The target is an acylphosphatase from Chitinophagaceae.

Target sequence: MPTQEWTISGRVQGVFYRASARQKAETLGLTGWVKNLPDGSVRLRATGPDGALAAMEAWCKVGPPGARVTEMQAQMLPEEQFDGFQIIR

Starting nanobody, numbered sequentially along the chain: QVQLVESGGGLVQTGDSLRLSCAASGRTSSIDEMGWFRQAPGKERELVAAISGSDGSTYYADFAKGRFTISRDNAKNMLYLRMSSLKPEDTAVYYCAAGAPSSPKNDRLLKLYWGQGTQVTVSS

The predicted pose of the binder on its target:
């Protein structure tokens, strides 16, 4: 199954973006992780079917109600396996 | 692991003020972000206000701006929500939430912890 990574910029830290992202990813059956980066952005990496990854990408552009997403970068990665979907510090 | 216990809810009248408290215990030094959510009957739980553990920056939902103030006392492991100019639309169960490590041995993996909630009822 493919692995994709997103880096989400804007007001995305301190608004429970990571917790909301985990909930969405779990609903979609994705495995992977989400974390805050030192520059204020959020990075998310997920493995799953193309349809679930597309739905996750669409969600990431919006985020939870407190988020204001201004930019998102996406890239395909070599396939990586994960144990569930984790929030990383 | 952390435990969160809310208090300070109750029945008040339109225009009143109320302060909610959330006492955190356990591994509180590793708490990342904290916030208040609310859930009215038949509605989804929604973010009211949040405070970042890293720099103390705050976020308020539009309905809360100008009326509610979130604050944190790290020495006492307390999170507060001061609510003023309360309206019947503010009637809900209010929940404290915190991001904190899920394991004593691995502080890199976070879990979202919730309190039991405290009821706020605002009569017209």
């Amino acid at each position: 199954m493919p692995t994709q990574e997103w880096t989400i910029s804007g007001r995305v830290q301190g608004v429970f973006y990571r917790a909301s992202a985990r909930q969405k990813a779990e609903t979609l059956g994705l495995t992977g992780w989400v974390k805050n980066l030192p520059d204020g952005s959020v990075r998310l990496r997920a493995t799953g079917p193309d349809g679930a990854l597309a739905a996750m990408e669409a969600w990431c552009k919006v985020g939870p109600p407190g988020a204001r997403v201004t930019e998102m970068q996406a890239q395909m990665l070599p396939e990586e396996q994960f144990d569930g979907f984790q929030i990383i510090r | 692991q952390v435990q969160l216990v809310e208090s300070g809810g109750g029945l008040v009248q339109t225009g009143d003020s109320l302060r909610l408290s959330c006492a955190a215990s356990g591994r509180t030094s590793s708490i990342d972000e904290m916030g208040w959510f609310r859930q009215a009957p038949g509605k989804e739980r929604e973010l009211v206000a949040a405070i970042s553990g890293s720099d103390g920056s705050t976020y308020y939902a539009d309905f809360a701006k100008g009326r509610f103030t979130i604050s944190r006392d790290n020495a006492k492991n307390m999170l507060y929500l001061r609510m003023s100019s309360l309206k019947p639309e503010d009637t809900a169960v209010y929940y404290c939430a915190a991001g904190a490590p899920s394991s004593p041995k691995n502080d890199r993996l976070l879990k979202l912890y919730w309190g039991q909630g405290t009821q706020v009822t605002v009569s017209s």

All structures and binding outcomes here are computed predictions, not laboratory measurements.

## Round 1: Four mutations in CDR3

How do A100→G, D107→P, R108→D and L109→E alter the way the binder recognises the target? Predicted recognition worsens sharply. In the starting design, the binder's R108 makes a backbone hydrogen bond with target R89, and its L109 rests against target Q86. The variant cannot be placed on the target with confidence, so there are no new contacts to compare. The starting design remains the running best.

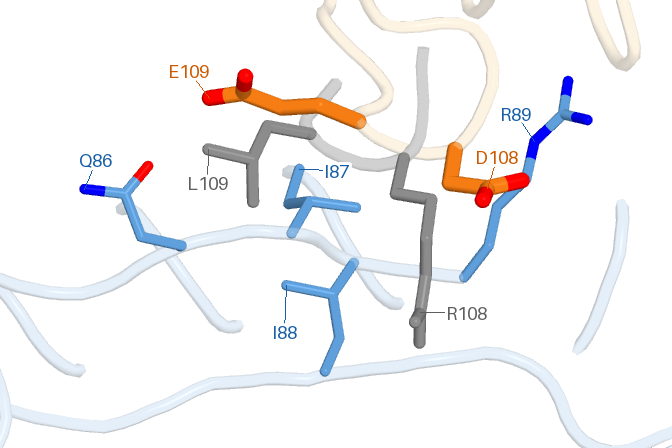
R108→D and L109→E beside target Q86 to R89, with old side chains gray, new ones orange and target residues blue. Throughout, dashed lines are the polar contacts of just the one model drawn; some don't hold up in repeat predictions, and the text doesn't count them.

## Round 2: Glycine at 100

Does A100→G alone retain, exceed or fall short of the running best's binding? It is predicted to exceed it, and is carried forward. Neither residue makes lasting contact with the target, but the binder's E33 gains a salt bridge to target R18. Glycine may let CDR3 settle differently, though the contacts offer no direct explanation.

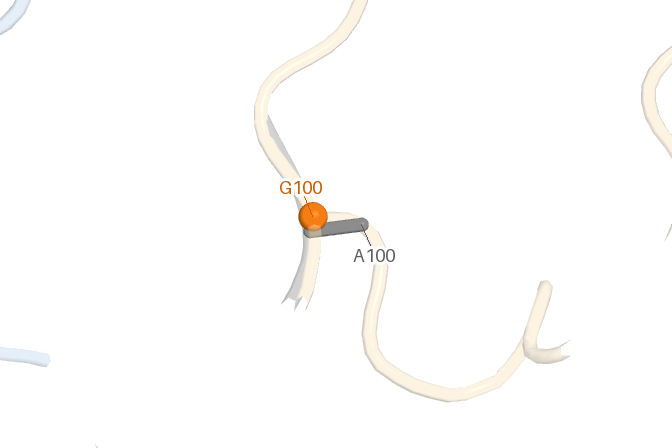
A100→G, with no target residue near enough to draw.

## Round 3: Rings in CDR2 and CDR3

Would a variant with S52→N, Y59→H, L109→Y and L110→W bind more weakly or more strongly? Much more weakly, the prediction says. Locally it looks promising: N52 hydrogen-bonds to the backbone of target Q13, H59 keeps tyrosine's partners, and Y109 and W110 reach target I88 and R18 respectively. Elsewhere, binder S30 loses its bond to target R89, and binder L112 leaves target A19. The larger rings may push CDR3 out of place.

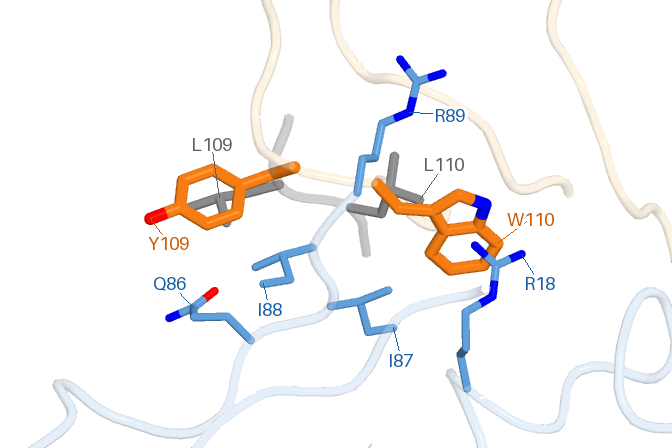
L110→W and L109→Y with target R18 and Q86 to R89.

## Round 4: Proline and methionine

What do D32→P and L110→M do to recognition? It becomes far worse in the model. M110 keeps leucine's backbone bond to target I87 and still lies against it. P32, however, only grazes target R18, where aspartate forms a salt bridge. Binder S30 also lets go of target R89, and binder Y59 of target R11. The missing charge is a plausible cause, although neither mutation is tested alone.

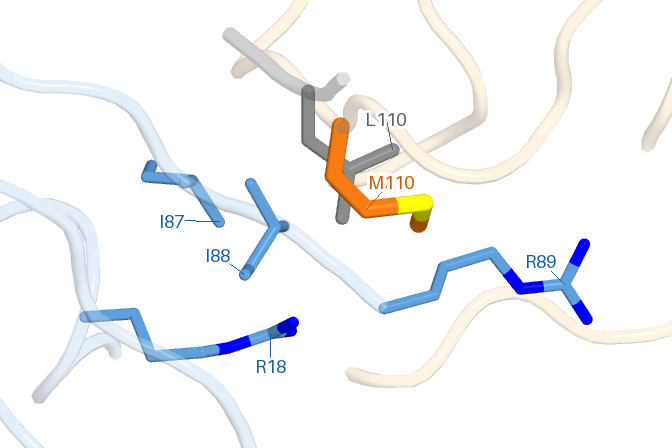
L110→M among target R18, I87, I88 and R89.

## Round 5: All three loops

With S30→G, S52→L, K105→D and R108→N, does binding match, exceed or trail the running best? Predicted binding exceeds it, and all four mutations are kept. L52 covers target Q13 and G14, where serine hardly reaches G14. N108 keeps the backbone bond to target R89 and now also leans on that residue. G30 preserves its own backbone bond there, position 105 has no lasting contact, and binder L47 picks up target V15. Closer packing may explain the gain, but the credit belongs to the set.

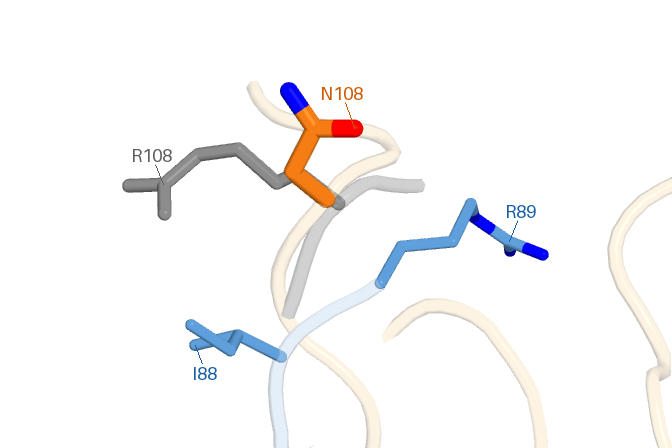
R108→N next to target I88 and R89.

## Round 6: Size and charge

Is binding weaker or stronger with A50→I, Y59→D, N108→S and L110→Y? It is expected to be much weaker. I50 extends to target V15, while D59 leaves that valine and forms a salt bridge with target R11. S108 holds target R89 by the backbone alone. Y110 loses leucine's backbone bond to target I87, and binder L52 comes away from target Q13 and G14. New charge pairing apparently cannot make up for the disturbed fit.

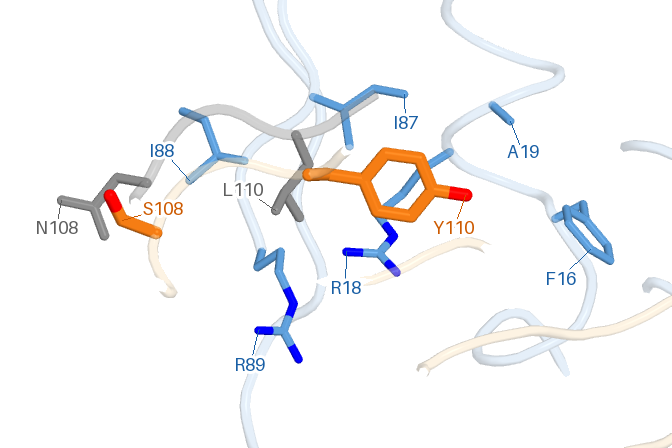
L110→Y and N108→S with target F16, R18, A19 and I87 to R89.

## Round 7: Two CDR3 leucines

How does recognition respond to L110→N and L112→A? It is predicted to deteriorate badly. In the running best, L110 lies against target I87, and L112 against target F16 and A19. The variant has no reliable bound arrangement. Making one leucine polar and shortening the other probably removes hydrophobic surface that this patch needs.

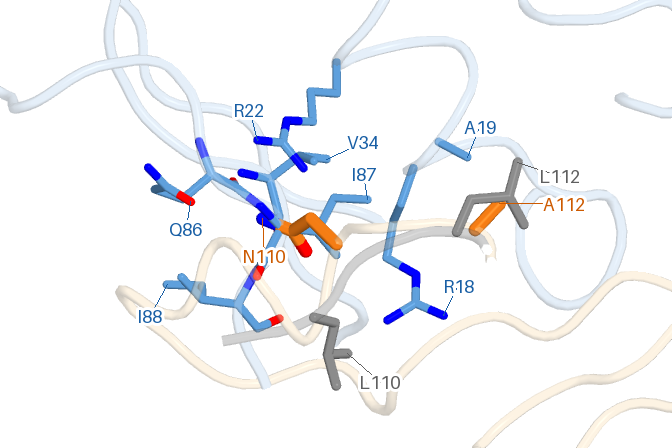
L110→N and L112→A laid onto the earlier design's pose, near target R18, A19, R22 and I87.

## Round 8: Leucine at 99, proline at 107

Do G99→L and D107→P leave binding above, below or level with the running best? Above it, by prediction, so both are carried forward. Glycine only brushes target F16, whereas L99 settles against the hydrophobic side chain of target I87. P107 retains aspartate's backbone hydrogen bond to target R89. CDR1 also engages more fully: its D32 adds a salt bridge to target R89, and its E33 meets target G14 and bonds to the backbone of target V15.

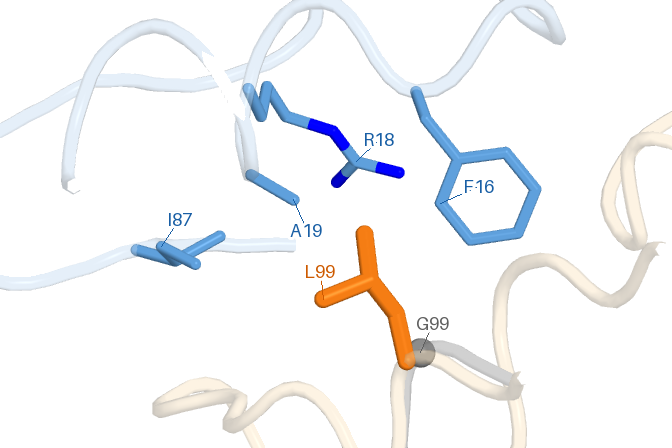
G99→L with target F16, R18, A19 and I87.

## Round 9: Aspartate and phenylalanine

Would Y59→D with L110→F weaken or strengthen binding? Modelled binding weakens. D59 gains a salt bridge to target R11 but gives up tyrosine's contact with target G66. F110 keeps leucine's partners and adds target I88. Meanwhile, target R89 loses its links to binder G30 and D32, which may cost more than the new contacts provide.

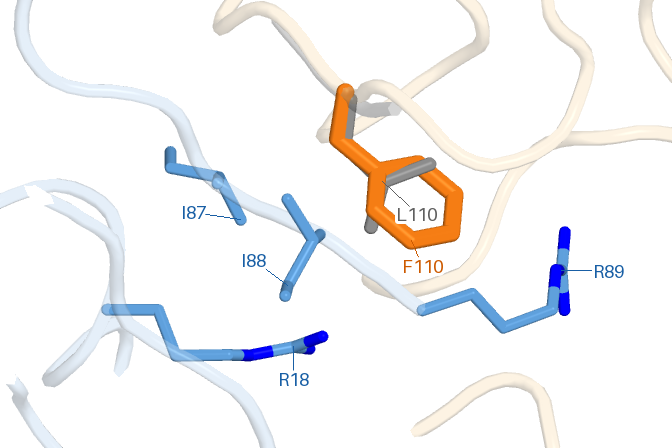
L110→F beside target R18, I87, I88 and R89.

## Round 10: Arginine at 32, alanine at 99

How do D32→R and L99→A change recognition? The computed result is far worse, with no trustworthy placement on the target. In the running best, D32 pairs with target R18 and R89, and L99 touches target I87. An arginine would probably be repelled by those positive charges, and alanine offers less hydrophobic reach. Either change could contribute.

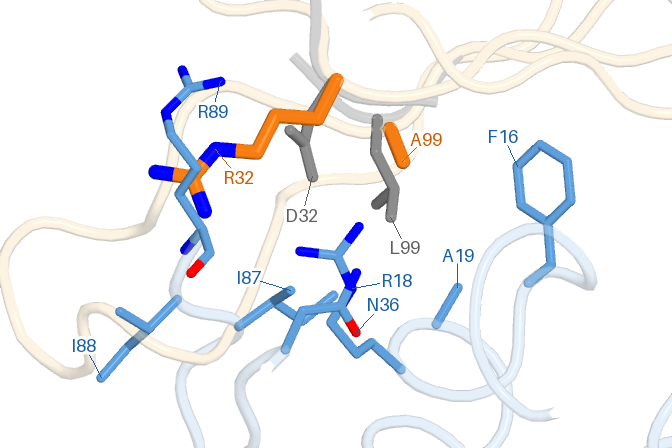
D32→R and L99→A laid onto the earlier design's pose, near target F16, R18, I87 and R89.

## Round 11: Isoleucine and histidine

Does a variant with L52→I and L110→H keep, surpass or fall short of the running best's binding? It is predicted to fall short. I52, which branches nearer the backbone than leucine, holds target G14 but misses target Q13. H110 has the same partners as before. Hydrogen bonds disappear from binder G30 and P107 to target R89, and from binder E33 to target V15, suggesting a shift that spreads beyond the mutated sites.

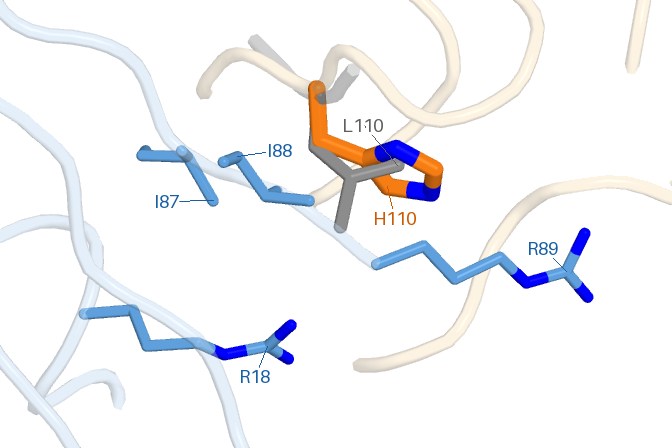
L110→H with target R18 and I87 to R89.

## Round 12: Arginine at 33, phenylalanine at 59

Would E33→R and Y59→F make binding looser or tighter? Far looser, according to the model. The binder's E33 accepts hydrogen bonds from the backbone of target G14, V15 and F16, and pairs with target R18. R33 loses those bonds and brings a positive charge close to that arginine. F59, lacking the hydroxyl, loses target R11. The charge reversal looks the likelier cause, though it is not isolated.

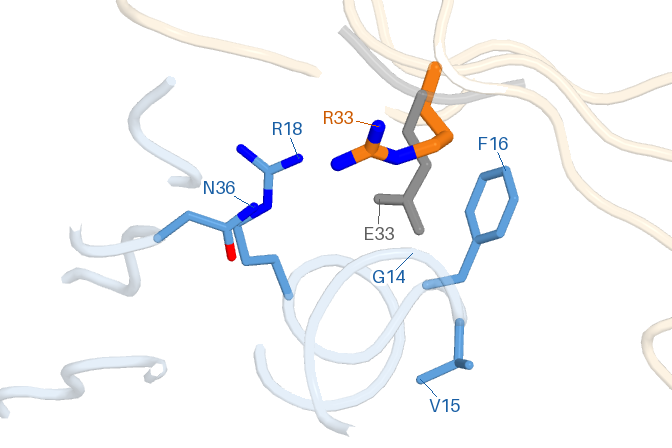
E33→R beside target G14, V15, F16, R18 and N36.

## Round 13: Glutamate at 109

What does L109→E alone do to recognition? Predicted recognition is essentially unchanged, and the running best keeps leucine. Both side chains rest against target Q86, a polar neighbour that seems to accept either. Three of round 1's mutations have now been tolerated in other settings, leaving R108→D, or the combination, as the suspect there.

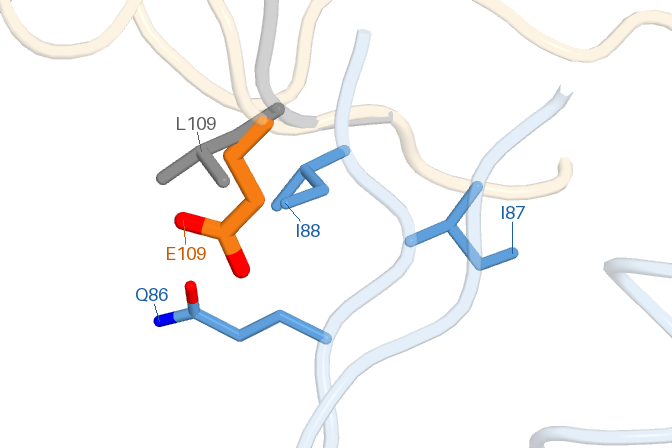
L109→E next to target Q86, I87 and I88.

## Round 14: Methionine and glutamine

Do G35→M and L52→Q preserve, raise or lower binding relative to the running best? They lower it in the prediction. Q52 keeps leucine's contacts with target Q13 and G14. M35 presses on target F16, which glycine scarcely touches, but binder E33 and L47 lose their hold on that residue, including the hydrogen bond from E33. Methionine may be taking up space the ring needs.

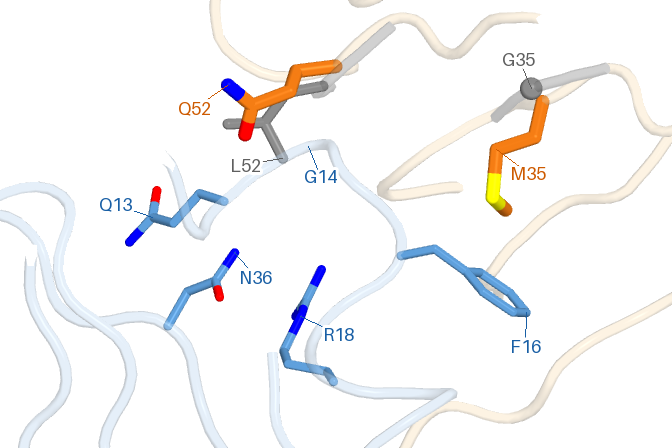
L52→Q and G35→M with target Q13, G14, F16 and R18.

## Round 15: Position 29 and the CDR3 backbone

Is a variant with S29→F, P107→S, N108→E and L110→G a weaker or stronger binder? It is computed to be much weaker. F29, like serine, finds no steady partner. S107 and E108 lose the backbone bonds to target R89, with E108 moving to target Q86. G110 bonds to target R22, while binder L109 takes over its former place against target I87. The loop appears to slip by one residue, perhaps to replace the missing leucine.

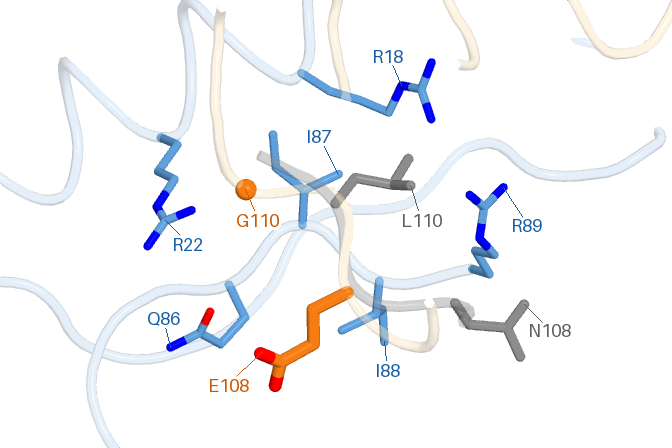
L110→G and N108→E with target R18, R22 and Q86 to R89.

## Round 16: Aspartate at 107, serine at 108

How do P107→D and N108→S affect recognition? It stays about the same in the model, so the running best stands. Both positions keep their hydrogen bonds to target R89, although binder L110 no longer touches it. These bonds use the binder's backbone, which probably explains the tolerance. Restoring D107 at no clear cost also hints that G99→L matters more in round 8.

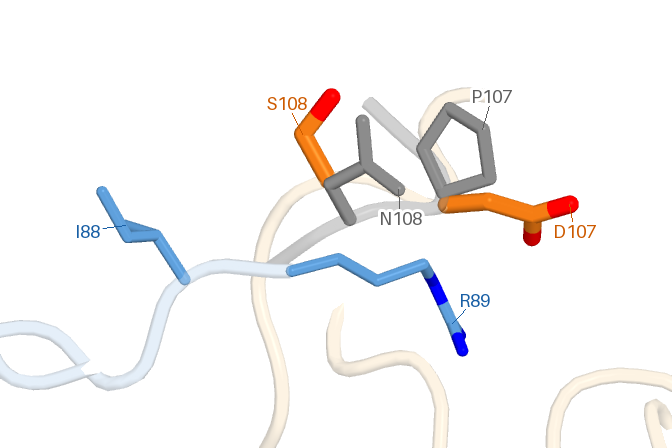
N108→S and P107→D beside target I88 and R89.

## What this target wants

The overall best design comes from round 8 and is predicted to bind far better than the start. It carries S30→G, S52→L, G99→L, A100→G, K105→D, D107→P and R108→N.

Final sequence: QVQLVESGGGLVQTGDSLRLSCAASGRTSGIDEMGWFRQAPGKERELVAAILGSDGSTYYADFAKGRFTISRDNAKNMLYLRMSSLKPEDTAVYYCAALGPSSPDNPNLLKLYWGQGTQVTVSS

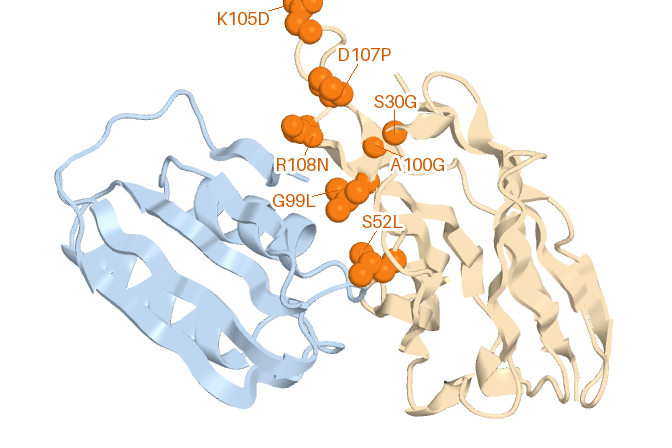
The final complex, with the target pale blue, the binder pale orange and side chains that differ from the start as orange spheres.

The predictions favor acidic residues at binder positions 32 and 33, facing target R18 and R89, with E33 also gripping the target backbone from G14 to F16. They favor a hydrophobic pocket for target F16, lined by binder F37, L47, A50, A97 and L112, with G35 leaving room. Nearby, binder L52 covers target Q13 and G14, and binder Y59 spans target R11, V15 and G66.

In CDR3, they favor glycine at 100, the only gain traced to a single mutation, and leucines at 99 and 110 against target I87. Binder positions 107 and 108 bond through the backbone and accept some variety, while 109 takes leucine or glutamate.

The changes to avoid appear to be positive charge at binder 32 or 33, bulk at 35, and loss of Y59 or the interface leucines at 99, 110 and 112. Every variant replacing L110 fares worse, but these changes always come with other mutations, so each warning remains an inference.